Engineer: A phenylalanine in a loop marks this site on RimM, a ribosome maturation factor from Hyphomicrobiales. The binder is a nanobody, numbered sequentially along its chain.

Target: MTTPSILIGRITGAHGIRGAVKLASFAASPADIAKYGPLSASDGRVFEIAHLKPAKDGFIADLESVRDRDAAEALRGVDLYVAREKLPPPAAGEFYLVDLVGKQVKAAGKEIGSVTGIQNFGAGDLLELDNGLLVPVLFVNSTEDQNITVDLPEGYLDTSEAPPRGQNGRP

Starting design: QVQLQESGGGLVQAGGSLRLSCAASGSISRGALMGWYRQAPGKQREFVAISVPVYTDYAGSVKGRFTISRDNAKNTVYLQMNSLEPEDTAVYYCNVYQRGDSYWGQGTQVTVSA

Predicted starting complex, target first:
């Protein structure tokens, strides 16, 4: 039911006195951030970009309903998200991490679980599988349709299989 | 229902070494992510090191000096800290992530004097 949302930009400060903001764009084509329609903050606030101008270190954006510098400055550090379906298809050989959710993961031809989410603990991104296994995205070799192939270091799966054994080991 | 207890902190001179330990109570899957974070006074908590089985990663500022390791039989994760510098002074927190839940210890103080 919930549509996946993608971090697509960040407000980095106020610009001028009329409510414009400095905006970092994470879109593949950076100016396209103005073309996706309403953007959401993590707290549910919604912002629409009325005008976007290039700047030396990103963009200057006019946001609907942000009319003065105090309002703009209060938005410093706000992350902006867009629904996945508003984004273009990925380029050949690329993928959006959110698109991996739901796919089956295979190592050496064997299915090892399906992706339930994406995690980041300060290093690189990790796939979280339905059996609790965490697989660094750097191990992803390829993605096709509903499958992800990963190249795992030797011994990785020896420690990833720790499901309950019907309480046989309980004290 | 995982509880974590850090130990091994203390005062050490620059260039010295410390080994932190984090003992976990409760059930820890062998595939769990275990990690160390730190927070210096007036600063945000920052990533130091993580471990999943056979894979570790480190913050750039500690690579080559710090080593994370784990002993699954003892439900314990370690942080070996060598060549300590005054900027390593912080409270160090142990973290475990498994099955969608994140668990934190109370932290242990590490102070590195010049």
């Amino acid at each position: 039911m919930t549509t996946p949302s993608i971090l697509i930009g960040r407000i980095t400060g106020a610009h001028g006195i009329r409510g414009a903001v400095k905006l970092a764009s994470f879109a593949a084509s950076p100016a396209d951030i103005a073309k996706y329609g309403p953007l959401s903050a993590s707290d549910g606030r919604v912002f629409e970009i009325a005008h976007l101008k290039p700047a030396k270190d990103g963009f200057i954006a006019d946001l609907e309903s942000v009319r003065d510098r105090d309002a703009a400055e209060a938005l410093r550090g706000v992350d902006l998200y867009v629904a996945r379906e508003k984004l273009p298809p990925p380029a050949a050989g690329e993928f959006y991490l959110v698109d991996l959710v739901g796919k089956q993961v295979k190592a050496a031809g064997k299915e090892i679980g399906s992706v339930t989410g994406i995690q980041n603990f300060g290093a690189g991104d990790l796939l979280e599988l339905d059996n609790g296994l965490l697989v660094p995205v750097l191990f992803v070799n390829s993605t096709e349709d509903q499958n992800i192939t990963v190249d795992l270091p030797e011994g990785y799966l020896d420690t990833s299989e720790a499901p309950p054994r019907g309480q046989n080991g309980r004290p | 229902q995982v509880q974590l207890q850090e130990s091994g902190g203390g005062l050490v001179q620059a260039g010295g070494s410390l080994r932190l330990s984090c003992a976990a109570s409760g059930s820890i899957s062998r595939g769990a992510l275990m990690g160390w974070y730190r927070q210096a006074p007036g600063k945000q908590r920052e990533f130091v090191a993580i471990s999943v089985p056979v894979y570790t990663d480190y913050a750039g500022s500690v690579k080559g000096r710090f080593t994370i390791s784990r002993d699954n039989a003892k439900n314990t994760v370690y942080l070996q800290m060598n060549s300590l510098e005054p900027e390593d002074t912080a409270v160090y927190y142990c973290n475990v992530y498994q099955r969608g839940d994140s668990y934190w210890g109370q932290g242990t103080q590490v102070t590195v004097s010049a």

Analyst: That phenylalanine is the target's F121. Every structure and outcome here comes from computation, with nothing measured experimentally.

Engineer: Take P to L at position 53 and Y to I at position 55 in the binder's CDR2, with Y to L at position 97 in CDR3. P53 touches target T159, and Y55 touches P136, L138 and F139. Y97 hydrogen-bonds to Q119 and E128 and lies against F121 and L134. Does this cost us binding?

Analyst: Yes, predicted binding falls sharply, and the candidate has no reliable placement. Leucine cannot make Y97's hydrogen bonds, though all three mutations may contribute.

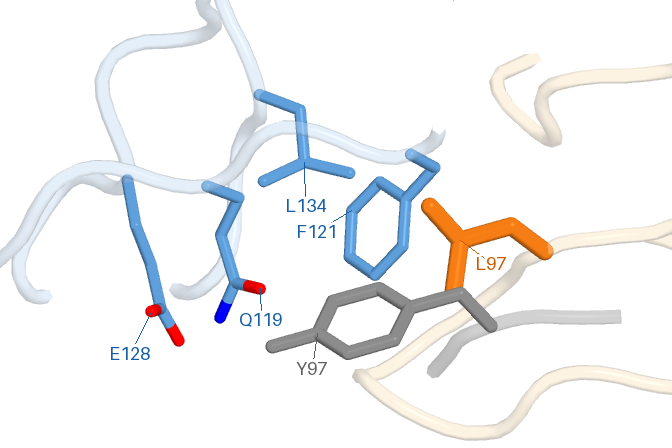
Y to L at position 97 near Q119, F121, E128 and L134, with the old side chain gray, the new one orange and the target blue. Each close-up shows one of several predicted models, with close polar atoms joined by dashes; the text goes by what most predictions agree on, which may be fewer bonds.

Engineer: Consider R to W at position 30 and G to R at position 31 in CDR1, V to I at position 52, and R to K at position 99. R30 touches target T159, G31 hydrogen-bonds to its backbone, V52 meets L134 and Y156, and R99 grazes E128. Worse or better?

Analyst: Better, by prediction, making this the best design so far. W30 keeps T159, R31 trades the hydrogen bond for contact with S160, I52 touches L134, and K99 has no stable partner. Binder Y37 gains packing against F121. Larger side chains may cover the target's loop better, but none can be credited alone.

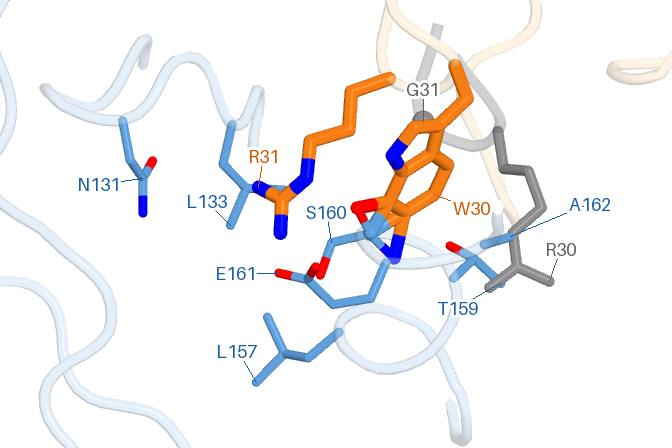
R to W at position 30 and G to R at position 31, near target T159, S160 and E161.

Engineer: From there, verdict on R to P at position 31, Y to R at position 55 and Y to R at position 97? R31 touches target S160, and both tyrosines hold their original patches.

Analyst: Severely detrimental in the prediction, with no dependable pose. Arginine could pair with target E128, but probably replaces aromatic packing poorly.

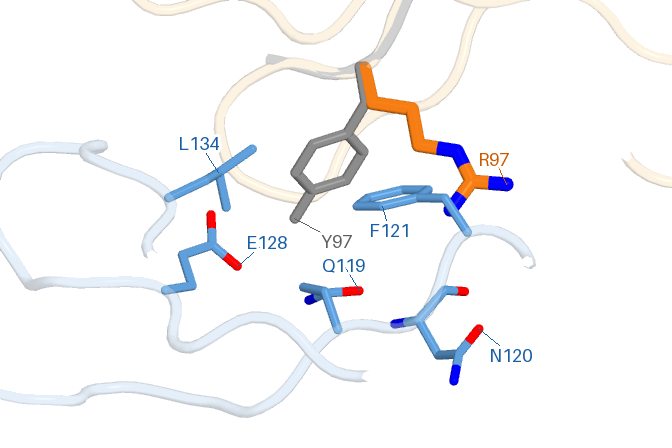
Y to R at position 97, overlaid on the earlier pose near target Q119, F121 and E128.

Engineer: Hypothetically, would Y to S at position 55 and Y to D at position 97 make binding worse or better? Those rings contact target F139 and F121, respectively.

Analyst: Much worse, computationally, and the pose is uncertain. Only the tyrosines change, so at least one matters. Both replacements are short, and aspartate probably repels target E128.

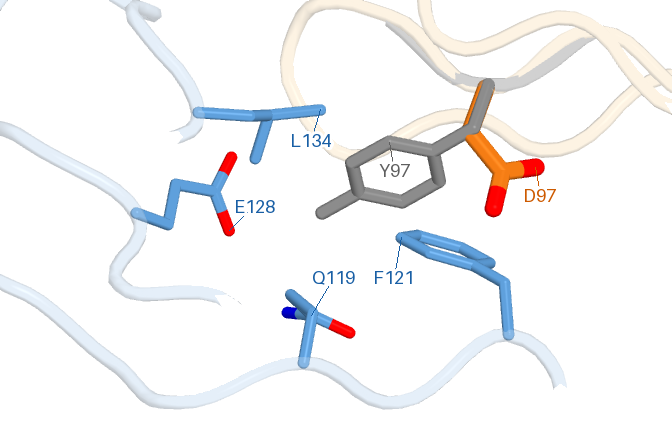
Y to D at position 97, overlaid on the earlier pose near target F121 and E128.

Engineer: Do R to N at position 31, L to Y at position 33 and Y to F at position 97 reduce binding? R31 meets target S160, L33 meets F121 and L134, and Y97 bonds to Q119 and E128.

Analyst: Yes, predicted binding drops steeply, without a trustworthy pose. Phenylalanine lacks the hydrogen-bonding hydroxyl, and Y33 may crowd target F121.

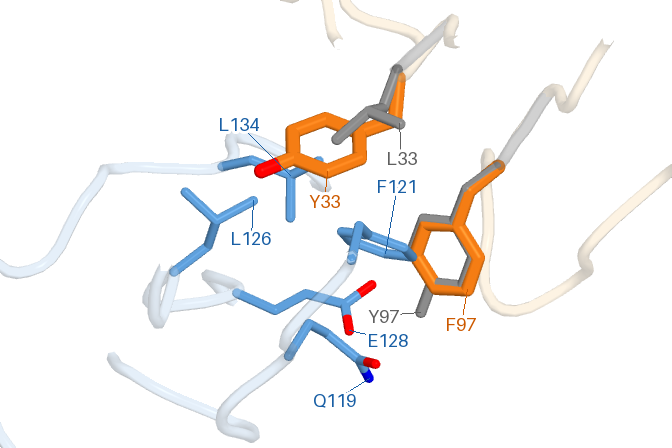
Y to F at position 97 and L to Y at position 33, overlaid on the earlier pose near target F121 and E128.

Engineer: Explain briefly the effect of R to K at position 31, Y to L at position 55, D to M at position 57 and Y to E at position 97. The originals touch target S160, F139, A123 and E128, respectively.

Analyst: They badly erode modelled binding, leaving no clear placement. Facing target E128 with another acid, and losing both rings, are plausible causes.

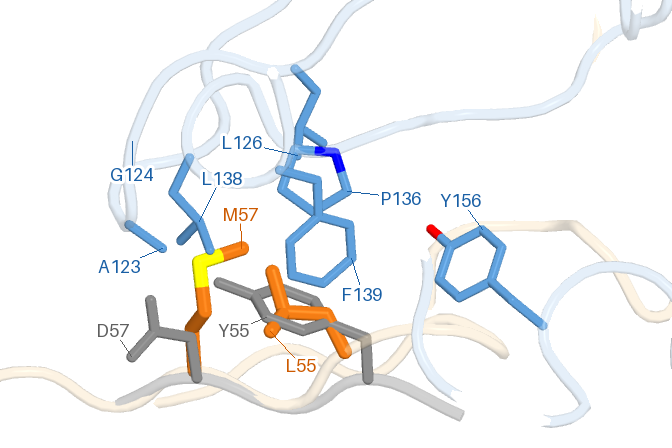
Y to L at position 55 and D to M at position 57, overlaid on the earlier pose near target A123 and F139.

Engineer: Is there a cost to V to L at position 54 and D to I at position 57? V54 touches target Y156, and D57 touches A123.

Analyst: Yes, predicted binding declines. L54 keeps Y156 and adds G155, while I57 keeps A123. These contacts don't explain the loss.

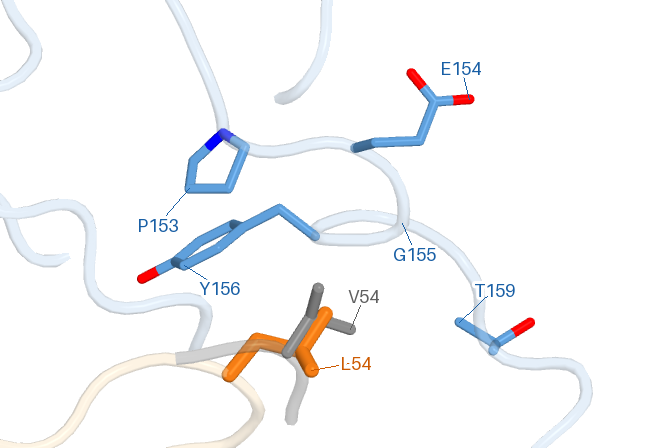
V to L at position 54, near target G155 and Y156.

Engineer: Is binding worse or better with R to S at position 31, D to W at position 57 and Y to H at position 97? The old residues meet target S160, A123 and the Q119 and E128 pair.

Analyst: Far worse, the prediction says, with no settled pose. Histidine may be too short for tyrosine's hydrogen bonds, and tryptophan too bulky beside A123.

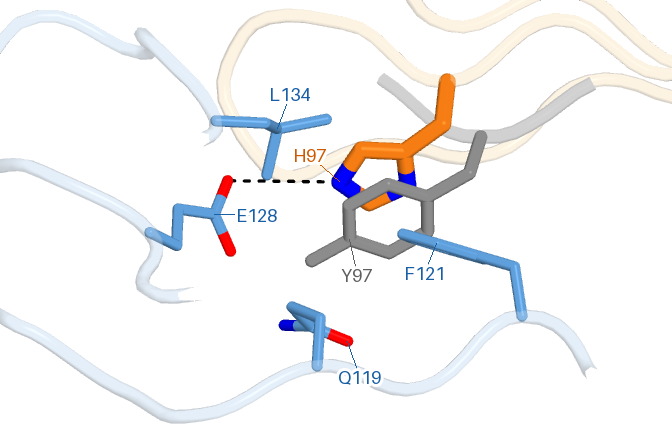
Y to H at position 97, near target Q119, F121 and E128.

Engineer: Verdict on W to F at position 30, R to L at position 31, Y to D at position 55 and Y to I at position 97? These touch target T159, S160, F139 and E128, respectively.

Analyst: Predicted to be very detrimental, with the placement unresolved. Aspartate probably suits the nonpolar patch around F139 poorly, and isoleucine offers E128 no hydrogen bond.

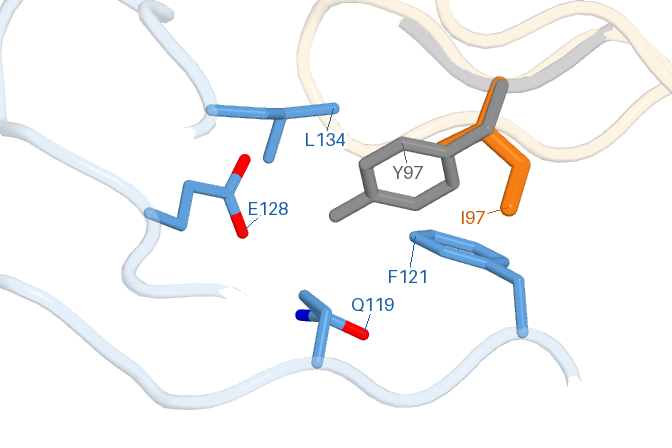
Y to I at position 97, overlaid on the earlier pose near target Q119 and E128.

Engineer: Suppose R to T at position 31, L to A at position 33, Y to A at position 55 and Y to W at position 97. R31 meets target S160, Y55 meets F139, and L33 and Y97 share F121. Worse or better?

Analyst: Much worse in the model, which finds no convincing pose. The alanines remove hydrophobic surface, and tryptophan probably cannot reproduce tyrosine's hydrogen-bond geometry.

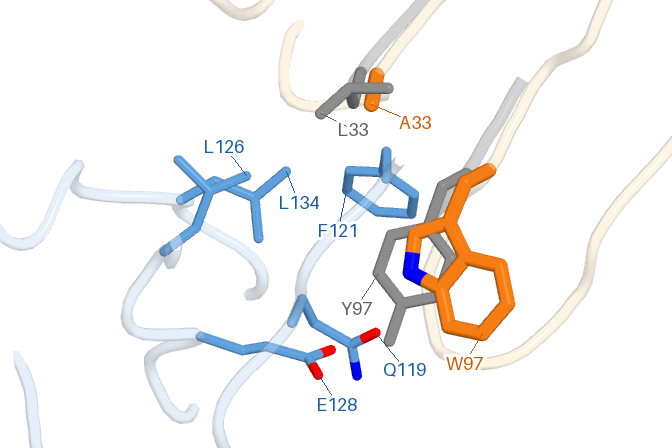
Y to W at position 97 and L to A at position 33, near target F121 and L134.

Engineer: Do I to V at position 50 and G to D at position 100 reduce binding? I50 rests on target A123, and G100 skims E128.

Analyst: Yes, they reduce computed binding. The shorter V50 hardly reaches A123, and D100 puts negative charge near E128. Either could be responsible.

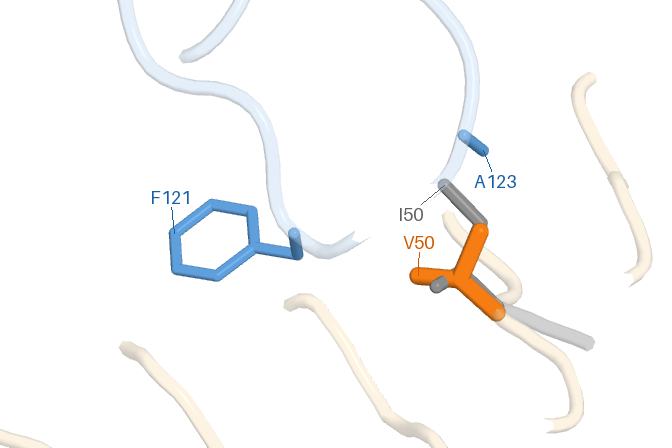
I to V at position 50, near target F121 and A123.

Engineer: What follows from I to R at position 52, P to V at position 53, D to E at position 57 and G to M at position 100? I52 contacts target L134 and D57 contacts A123. P53 brushes Y156 and T159, and G100 brushes E128.

Analyst: A large predicted loss, with no reliable pose. Charged arginine against nonpolar L134 is one suspect among four mutations.

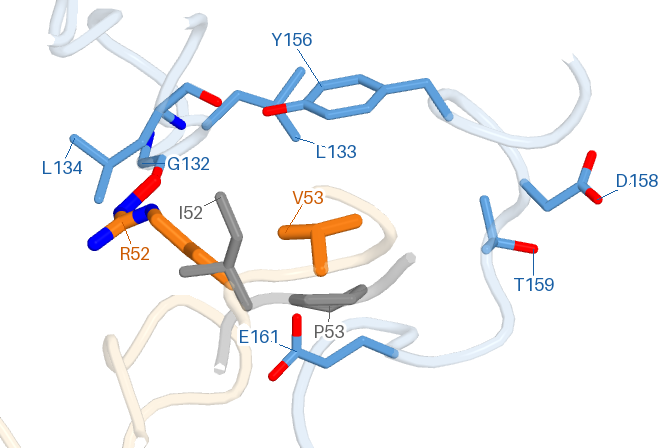
I to R at position 52 and P to V at position 53, near target L134, Y156 and T159.

Engineer: Do S to P at position 29 and D to E at position 57 cost us anything? S29 has no lasting target contact, and D57 touches A123.

Analyst: No, predicted binding improves, and this becomes the best design so far. P29 stays clear of the target, E57 keeps A123, and binder K99 gains target G132. Proline may stiffen CDR1, but the contacts explain little. Evidently E57, also in the previous candidate, can be tolerated.

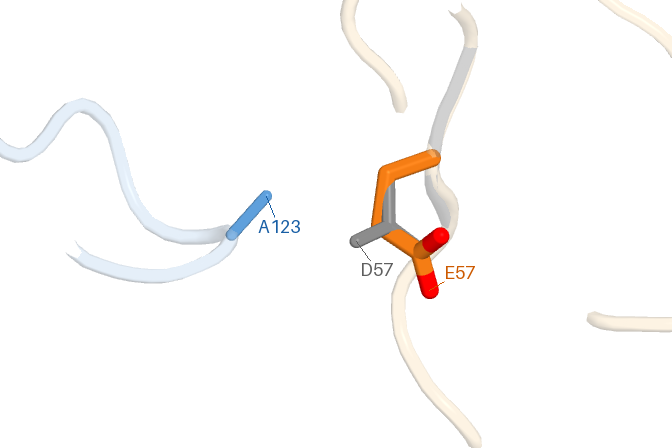
D to E at position 57 beside target A123, with the old binder overlaid on the new pose.

Engineer: On that design, take L to F at position 33, I to L at position 50, I to M at position 52 and V to I at position 54. L33 touches target F121 and L134, I50 touches A123, I52 touches L134 and Y156, and V54 touches Y156. Worse or better?

Analyst: Far worse, as modelled, with no secure placement. All four stay hydrophobic, which suggests that shape matters too.

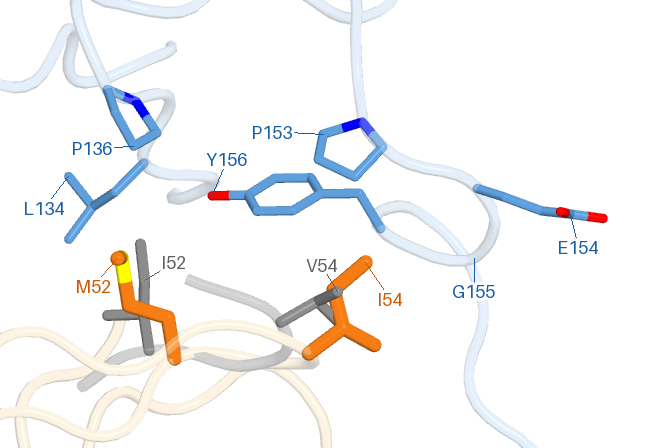
V to I at position 54 and I to M at position 52, near target L134 and Y156.

Engineer: Verdict on I to M at position 52, V to A at position 54 and G to D at position 100? I52 and V54 share target Y156, and G100 grazes E128.

Analyst: Detrimental, by prediction. M52 keeps L134 but loses Y156, which A54 still touches. D100 again sits near E128, so repulsion may add to the thinner packing.

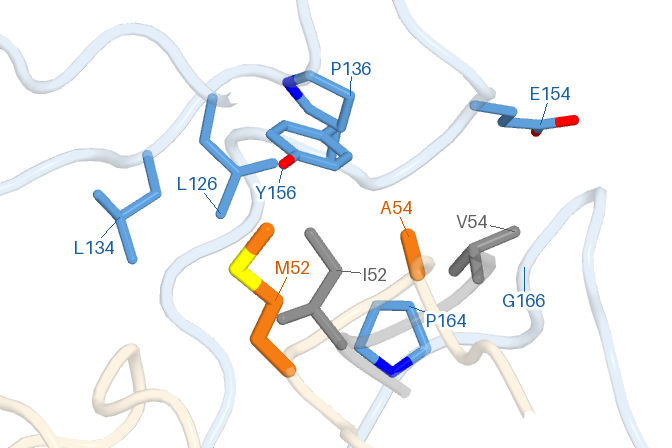
V to A at position 54 and I to M at position 52, near target L134 and Y156.

Engineer: Would R to G at position 31, L to R at position 33 and Y to S at position 55 help or hurt? R31 now meets target L133, L33 meets F121 and L134, and Y55 meets P136, L138 and F139.

Analyst: They hurt predicted binding greatly, and the pose is uncertain despite an intact Y97. The starting design has G31, so polar replacements against the two hydrophobic patches are likelier causes.

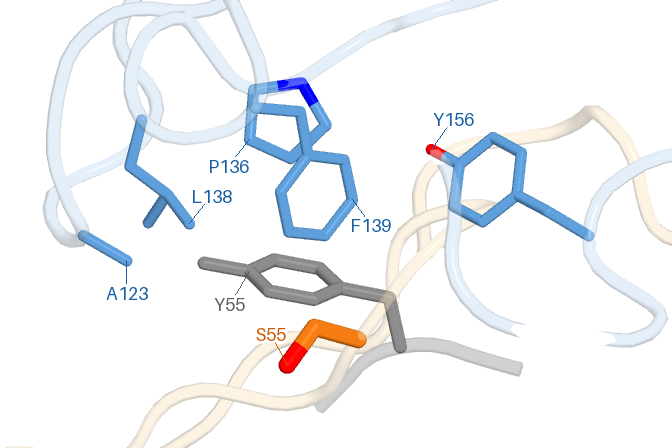
Y to S at position 55, overlaid on the earlier pose near target P136, L138 and F139.

Engineer: Do A to S at position 32, P to G at position 53 and D to T at position 101 reduce binding? Only P53 reaches the target, brushing Y156.

Analyst: No, they increase predicted binding, giving a new best design so far. None holds a stable target contact, but other binder residues shift. R31 gains target D158, Y55 gains Y156, I52 gains L126 and loses Y156, and K99 loses G132. The loops may be settling differently.

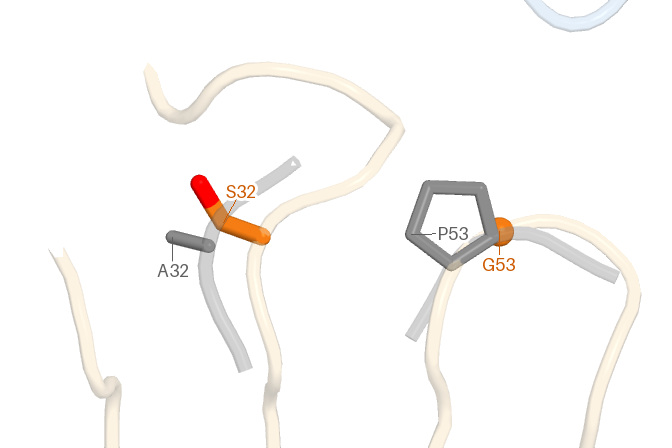
P to G at position 53 and A to S at position 32, with no target residue near enough to draw.

Engineer: From there, explain L to Q at position 33, Y to R at position 97 and G to D at position 100. L33 and Y97 share target F121 and L134, Y97 bonds to Q119 and E128, and G100 skims E128.

Analyst: Modelled binding erodes severely, with no credible pose. Both residues covering F121 and L134 become more polar, and an acid again approaches E128, probably compounding the loss.

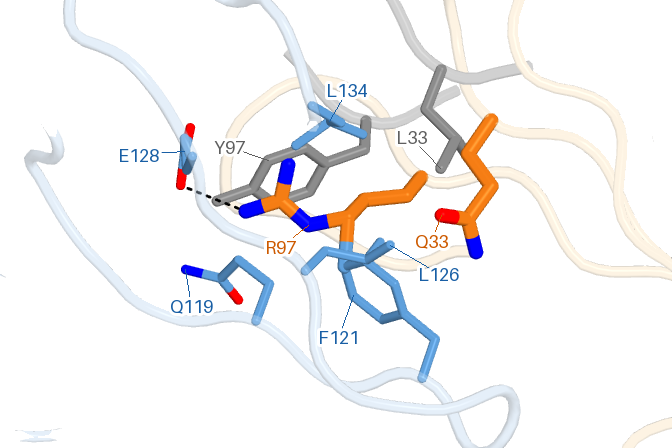
Y to R at position 97 and L to Q at position 33, near target F121, E128 and L134.

Engineer: Which design is best overall?

Analyst: The one carrying P29, W30, R31, S32, I52, G53, E57, K99 and T101. Its predicted binding far exceeds the starting design's, though confidence in the interface is moderate.

Final design: QVQLQESGGGLVQAGGSLRLSCAASGSIPWRSLMGWYRQAPGKQREFVAISIGVYTEYAGSVKGRFTISRDNAKNTVYLQMNSLEPEDTAVYYCNVYQKGTSYWGQGTQVTVSA

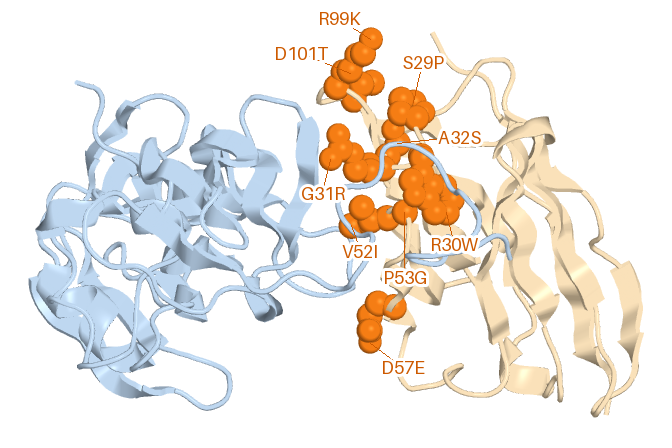
The whole final complex, target pale blue and binder pale orange, with side chains that differ from the start as orange spheres.

Engineer: What does this target want from a binder?

Analyst: The predictions favor surrounding target F121 with binder L33, Y37 and Y97. Y37 hydrogen-bonds to its backbone, while Y97 adds bonds to Q119 and E128. They also favor aromatic Y55 against P136, F139 and Y156. Every candidate replacing L33, Y55 or Y97 fares far worse, although none changes alone.

Around that core, they favor hydrophobic F47 and I50 at target A123, with E57 alongside, I52 at L126 and V54 at Y156. Large CDR1 side chains suit the target's loop, with W30 along T159 to E161 and R31 touching D158 and bonding to L157's backbone. They disfavor acids near E128, charges against the hydrophobic patches, and resizing several packed side chains at once.